Fitting a nanobody to a helical patch on a thioesterase

How does a binder grip a surface whose side chains offer so little to hold? The site on this target, a thioesterase family protein from Micrococcaceae, is largely helical. It presents alanines, valine and proline alongside backbone groups and some polar residues, so a partner has to cover small nonpolar groups while satisfying their polar neighbors.

Target sequence: MSPTEVPEHAFTCELQVRWSDQDVNEHVNNSRILTLTEEARVQATKAWTGVVPDARVVRALNVSFEHPIHYGPALIAHVWISRIGTSSFTFSHTLSQDGVRCAYIEATVVTIDPETKQSRPLSDQLRAALVPQLAAESVTGPGN

Starting nanobody: EVQLVESGGGLVQAGGSLRLSCVASGIDFKRYGTAWYRQPPGNERDWVATIYKGLIWYADSVKGRFTVSRDNAKNTLYLQMNSLEPEDTATYYCWDQRRAIWGQGTLVTVSS

This is the structural model for those sequences.
């Protein structure tokens, strides 16, 4: 079930759609939408932490394709955090054109040790960057 | 428009203390995540500490020596740095998570 509301604090960026991203139906291809979504969460993470994201893997994606995305109109992404776990967290994304929500995506990622490739707990730096990005009803942290 | 202005840097002997300030205009520090970062000479910017509402996180290298505080009436973020070491030499930056913006930085030099 998609959330009904984008948090006021959500990270916002414009994603660059190319004419060649469209299929024969003049719709941006679904696989390209996922690539654009990844770009949005990389930009969001850099904005929240001030650094390029380190090692992590996507564990799960949940996607609702609600309206076609086209070349031409600006494609606007909103990104926030819907859940923080011990070694994982979930990005929420909306992609919109002309004020219409076209897609809703949740991506659950796991932080990994780059040498062993095994999961590891979120660093304090990352957790500190993610907590302010939670949807309002999910704001929790150490000592709360 | 939004501005962050850091001050309080300078030269200090190892074992000494400094207090850095970051004054914000155009944003409300009490509502959003704000942080201190530092960039040692010739290195990448490193996270130091973050404050968000009642929560504060510190990098392991500064725990017990550095304290973050905030004066909401003055919209000012502070970094109290005690027991300074030469490795703390860096340009210190205030950072606002909401707008993803940096201040101009203030240089701290710790002599041995």
């Amino acid at each position: 079930m998609s959330p009904t509301e984008v948090p006021e604090h959500a990270f916002t960026c414009e994603l660059q759609v190319r004419w060649s991203d469209q299929d024969v139906n003049e719709h941006v291809n679904n696989s390209r939408i996922l690539t654009l979504t990844e770009e949005a969460r990389v930009q969001a993470t850099k904005a929240w932490t001030g650094v390029v994201p380190d090692a992590r893997v996507v564990r799960a994606l949940n996607v609702s394709f609600e309206h076609p995305i086209h070349y031409g109109p600006a494609l606007i992404a909103h990104v926030w955090i819907s859940r923080i776990g011990t070694s994982s967290f979930t990005f929420s994304h909306t992609l919109s054109q002309d004020g219409v929500r076209c897609a809703y995506i949740e991506a659950t990622v796991v932080t990994i040790d780059p040498e062993t490739k095994q999961s590891r707990p979120l660093s304090d730096q990352l957790r500190a960057a993610l907590v302010p990005q939670l949807a309002a009803e999910s704001v929790t942290g150490p000592g709360n | 428009e939004v501005q962050l202005v850091e001050s309080g840097g300078g030269l200090v002997q190892a074992g000494g203390s400094l207090r850095l300030s970051c004054v914000a205009s155009g944003i409300d520090f009490k509502r959003y995540g704000t942080a201190w970062y530092r960039q040692p000479p010739g290195n990448e910017r490193d996270w130091v500490a973050t404050i968000y509402k009642g929560l504060i996180w510190y990098a392991d290298s500064v725990k017990g020596r550095f304290t973050v505080s905030r004066d909401n009436a003055k919209n000012t973020l502070y970094l109290q740095m005690n027991s300074l070491e030469p490795e703390d030499t860096a340009t210190y930056y205030c950072w606002d998570q909401r707008r993803a913006i940096w201040g101009q930085g203030t240089l701290v030099t710790v002599s041995s």

Nothing here is measured: every structure and outcome is a computed prediction. Numbering runs sequentially along each chain, and every mutation is in the binder, made on the running best.

At the start, the binder's CDR2 lies against target A128, V131 and P132, while CDR3 reaches target H9, A47, W48, A129 and P132. In the framework, Y37 hydrogen bonds to the backbone of target T49, and K63 forms a salt bridge with target D124.

The first variant, R31Q/Q97I/R98T, is classed in the prediction as strongly affinity-reducing. Beforehand, CDR1's R31 grazes target E8, and in CDR3, Q97 hydrogen bonds to the target backbone at W48 and A129, as R98 does at H9. The variant has no reliable pose. Isoleucine's side chain cannot hydrogen bond, which may be part of the cost.

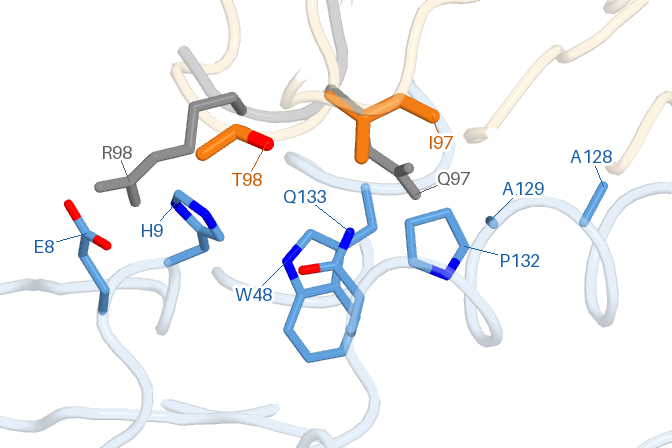
Q97I and R98T near target H9, W48 and A129, with old side chains gray, new ones orange and target residues blue. The close-ups each come from a single predicted structure, whose polar contacts are dashed; the description keeps to bonds found in a majority of the models.

Predicted affinity after Y52F/L55V/W57L/A100M stands far below that of the running best. In CDR2, Y52 and W57 originally cover target A128, V131 and P132, with L55 at the margin, while CDR3's A100 meets target A47. The model cannot place the variant confidently, perhaps partly because leucine covers less surface than tryptophan.

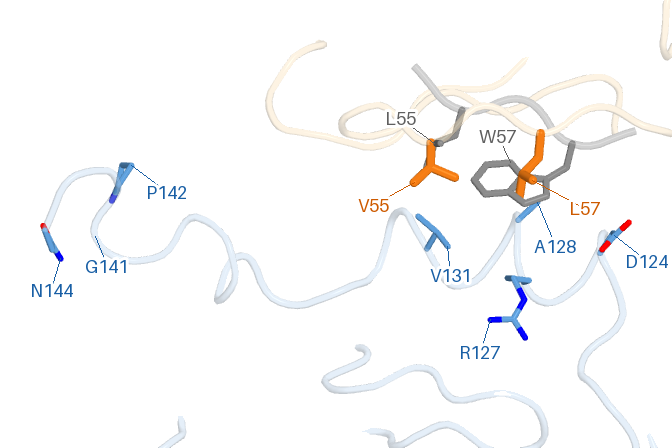
W57L and L55V beside target A128, V131 and P142.

Assuming the binder acquires T50W/L55Y/A100I, the complex is expected to be much less stable. All three side chains grow: T50 against target A128, L55 near target V131 and P142, and A100 against target A47. Crowding is plausible, though there is no dependable pose to confirm it.

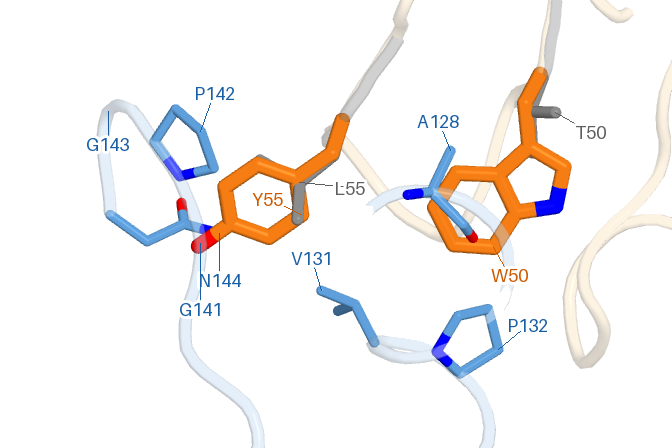
T50W and L55Y laid onto the earlier design's pose, near target A128, V131 and P142.

It would seem that K53R leaves predicted affinity lower. This CDR2 position keeps its positive charge and has no steady hold on the target with either residue, so contacts do not explain the decline.

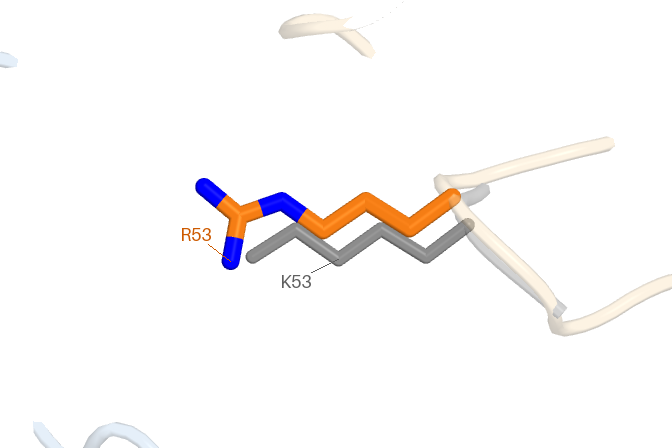
K53R, with no target residue close enough to draw.

Introduce T50W/L55Q/W95N/Q97V and what you get is a steep decline in modelled binding, with no trustworthy pose. Bulk arrives opposite target A128, peripheral L55 turns polar, and CDR3 gives up both the W95 ring on target A47 and the Q97 amide that bonds to the target backbone. Any of these could contribute.

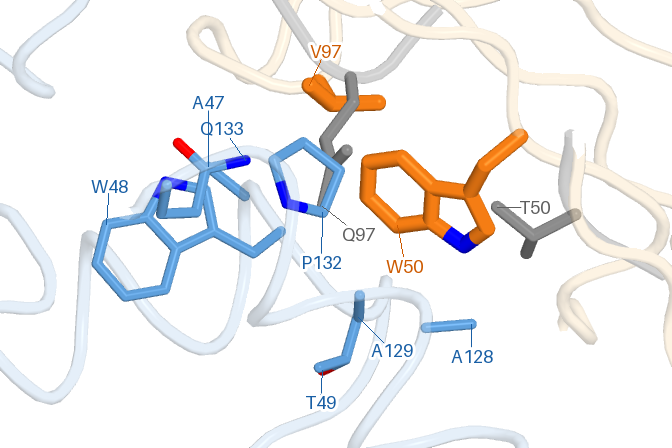
Q97V and T50W with target W48, A128, A129 and P132.

In terms of computed binding, T34I puts the binder about on par with the running best. Neither threonine nor isoleucine at this CDR1 position consistently touches the target, and the mutation is set aside.

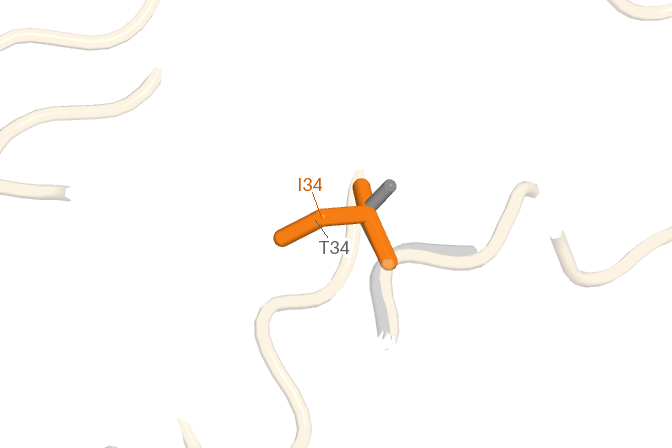
T34I, with no target residue within drawing distance.

The variant G33L/L55V/Y58I/R98Y is predicted to be strongly affinity-reducing. Originally, binder G33, L55 and Y58 only brush target P132, V131 and D124 respectively, while R98 bonds to the backbone of target H9. No clear pose emerges. Leucine may crowd the proline, and tyrosine may fail to replace arginine's bond.

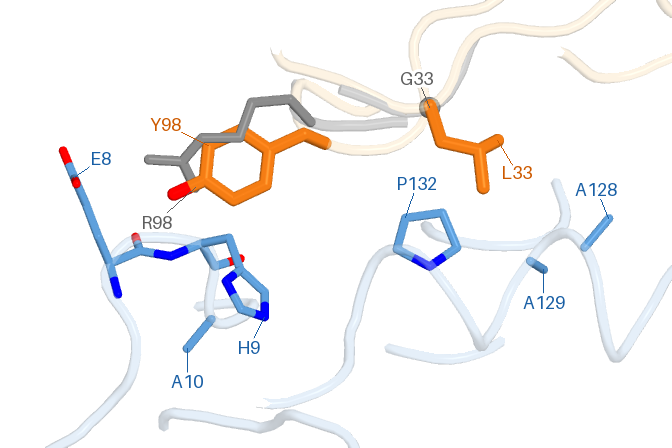
R98Y and G33L overlaid on the earlier design's pose, near target H9 and P132.

Modelled affinity after F29L/K53R/G54D/A100Q stands above that of the running best. Q100 rests on target A47 as alanine did, and binder W95 gains packing against target T49. The other three positions make no lasting contact before or after. No single mutation can take the credit, and all four are carried forward, including K53R, which is unfavorable alone.

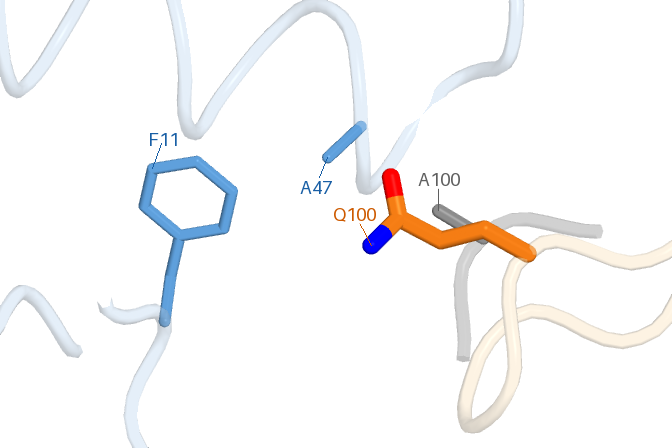
A100Q beside target F11 and A47.

If the binder acquires W57I, the complex is predicted to be far less stable. W57 spans target A128, V131 and P142, and this mutation alone leaves the binder without a convincing placement. Isoleucine is also hydrophobic, so the breadth of the flat indole ring is probably what matters over these small side chains.

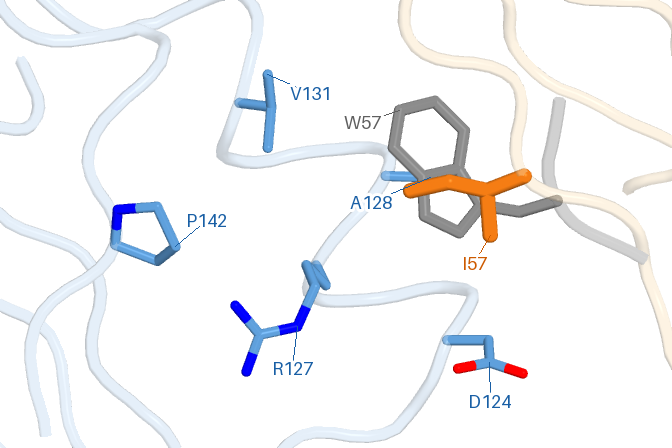
W57I with target A128, V131 and P142.

It appears that L29I/T34I/R99H leaves predicted affinity higher. These positions, two in CDR1 and one in CDR3, have no persistent target contact in either form, so the interface offers no direct explanation. An effect on loop shape is possible. All three mutations join the running best.

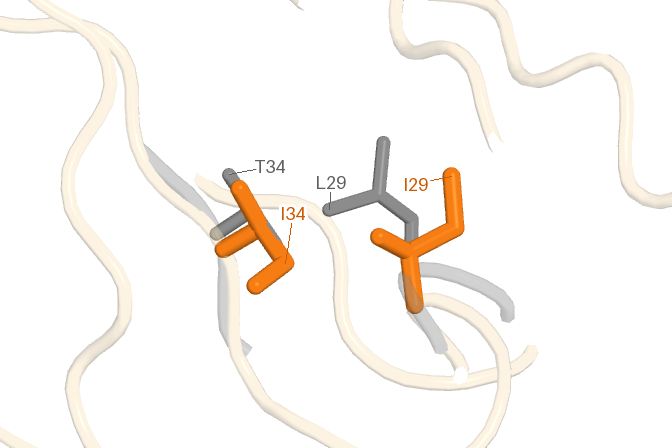
L29I and T34I, with no target residue near enough to show.

Introduce Y52L/W57V/W95N and predicted binding falls sharply. Three aromatic rings disappear: Y52 from target V131 and P132, W57 from target D124, A128 and V131, and W95 from the target stretch A47 to G50. The pose becomes uncertain, plausibly because the smaller replacements cannot cover the same area.

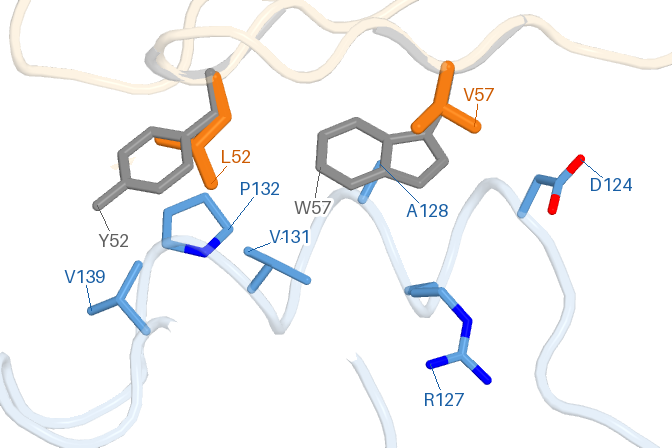
W57V and Y52L placed on the earlier design's pose, with target A128, V131 and P132.

In terms of predicted binding, G33A makes the binder superior to the running best. Glycine in CDR1 scarcely reaches target P132, whereas alanine packs against it. The added methyl likely fills a small gap beside the nonpolar proline ring, and the mutation is kept.

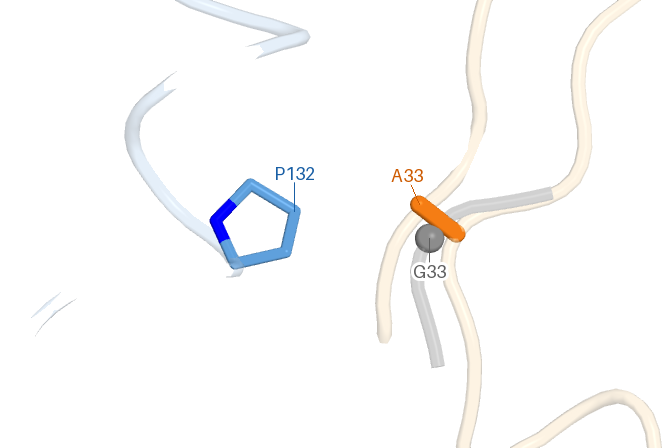
G33A next to target P132.

The prediction classes A33V/Y52R/Y58H/W95L as strongly affinity-reducing, and no pose is well supported. Valine may overfill the space by target P132, while arginine brings charge to the nonpolar patch at target V131 and P132. Binder Y58 only skims target D124, but replacing W95 removes a ring from target T49 and G50.

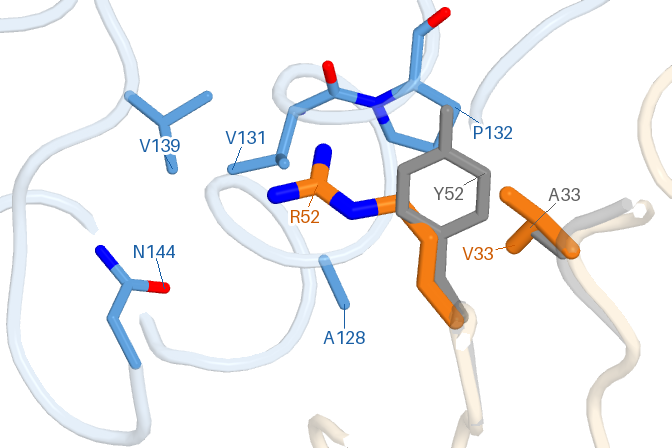
Y52R and A33V superimposed on the earlier design's pose, near target V131 and P132.

Computed affinity after L55V/I56P/R98E stands far below that of the running best. R98 packs against target H9, which the oppositely charged E98 hardly reaches. V55 loses leucine's light touch on target V131 and V139, and position 56 stays out of contact, though proline could distort CDR2. Binder Q97 also loses its hydrogen bonds to target Q133 and the W48 backbone. New packing, by W95 on target A47 and Q97 on target A129, apparently does not compensate.

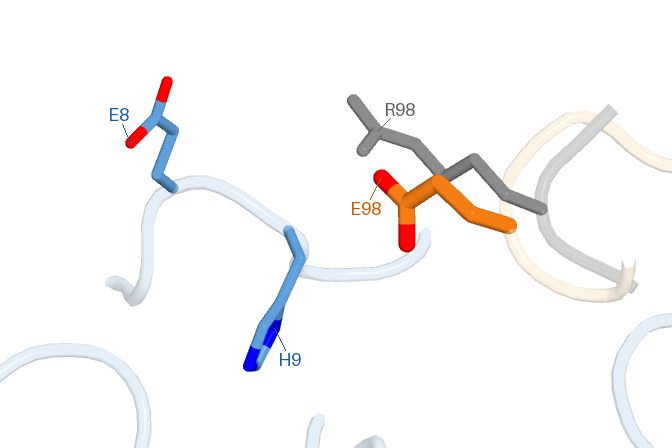
R98E with target E8 and H9.

Assuming the binder takes on A33R/I34H/Q100P, the modelled complex will be much less stable. Its geometry is unresolved, but arginine seems too large for alanine's place against target P132. Proline could bend CDR3 where Q100 meets target A47, while I34 has no steady contact to lose.

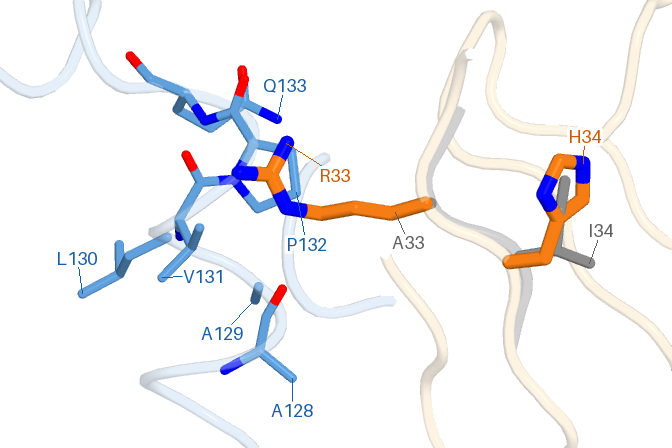
A33R and I34H laid onto the earlier design's pose, beside target A128 to Q133.

It would seem that Y52F leaves predicted affinity about where it was. Phenylalanine keeps the packing on target V131 and P132 and also reaches V139, suggesting that the hydroxyl is dispensable. The running best retains tyrosine.

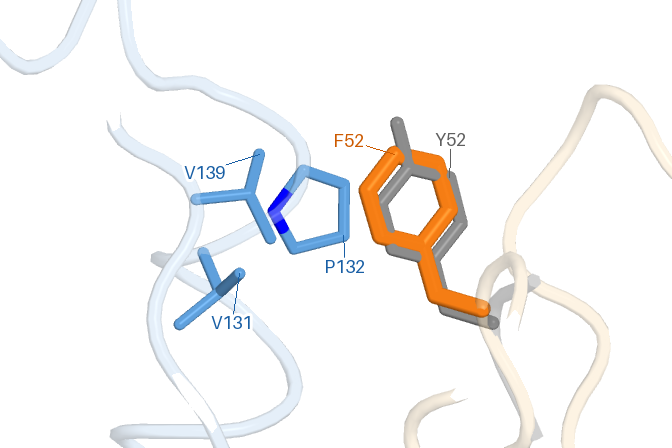
Y52F with target V131, P132 and V139.

Introduce Y52I/W95L/Q97L and the result is a large decline in expected binding, with no credible pose. Aliphatic side chains replace the rings on target V131, P132, T49 and G50, along with the amide that bonds to target W48, A129 and Q133. Lost coverage and lost hydrogen bonds may both matter.

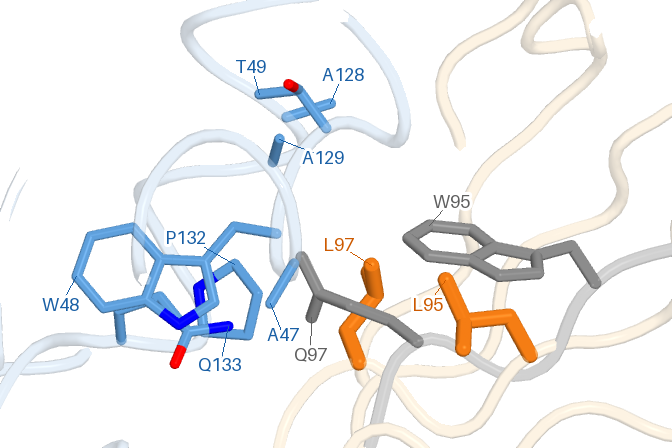
Q97L and W95L near target W48, T49, A129 and Q133.

The best design overall is the one completed by G33A. It carries F29I/G33A/T34I/K53R/G54D/R99H/A100Q, has a confidently modelled interface, and is predicted to bind far better than the start.

Final sequence: EVQLVESGGGLVQAGGSLRLSCVASGIDIKRYAIAWYRQPPGNERDWVATIYRDLIWYADSVKGRFTVSRDNAKNTLYLQMNSLEPEDTATYYCWDQRHQIWGQGTLVTVSS

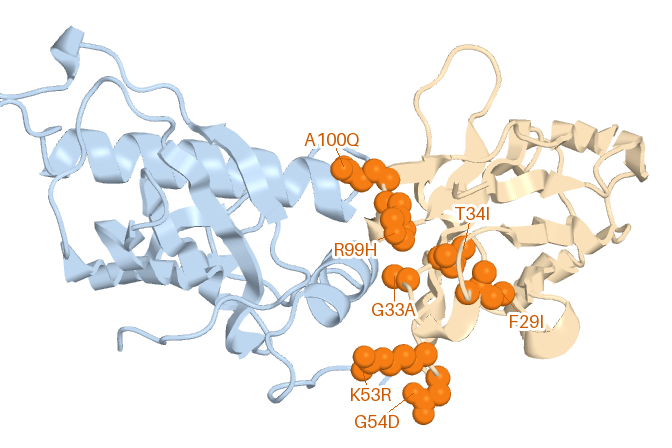
The final complex, with the target pale blue, the binder pale orange and side chains that differ from the start as orange spheres.

The predictions favor a binder that lays broad rings over this target's small side chains. The clearest case is W57 on target D124, A128 and V131. Position 52 accepts tyrosine or phenylalanine on target V131 and P132, and position 33 prefers alanine to glycine against that proline. They also favor keeping T50 on target A128, W95 on target T49 and G50, the hydrogen-bonding amide of Q97, and R98 by target H9, although these are only changed in combination. Q100 on target A47 and the untested framework contacts of Y37, W47 and K63 complete the interface.

What the predictions discourage is trading those rings for smaller side chains, even hydrophobic ones. With less certainty, they also argue against bulk at binder positions 33 and 50, a nonpolar residue at 97, and proline at 56 or 100.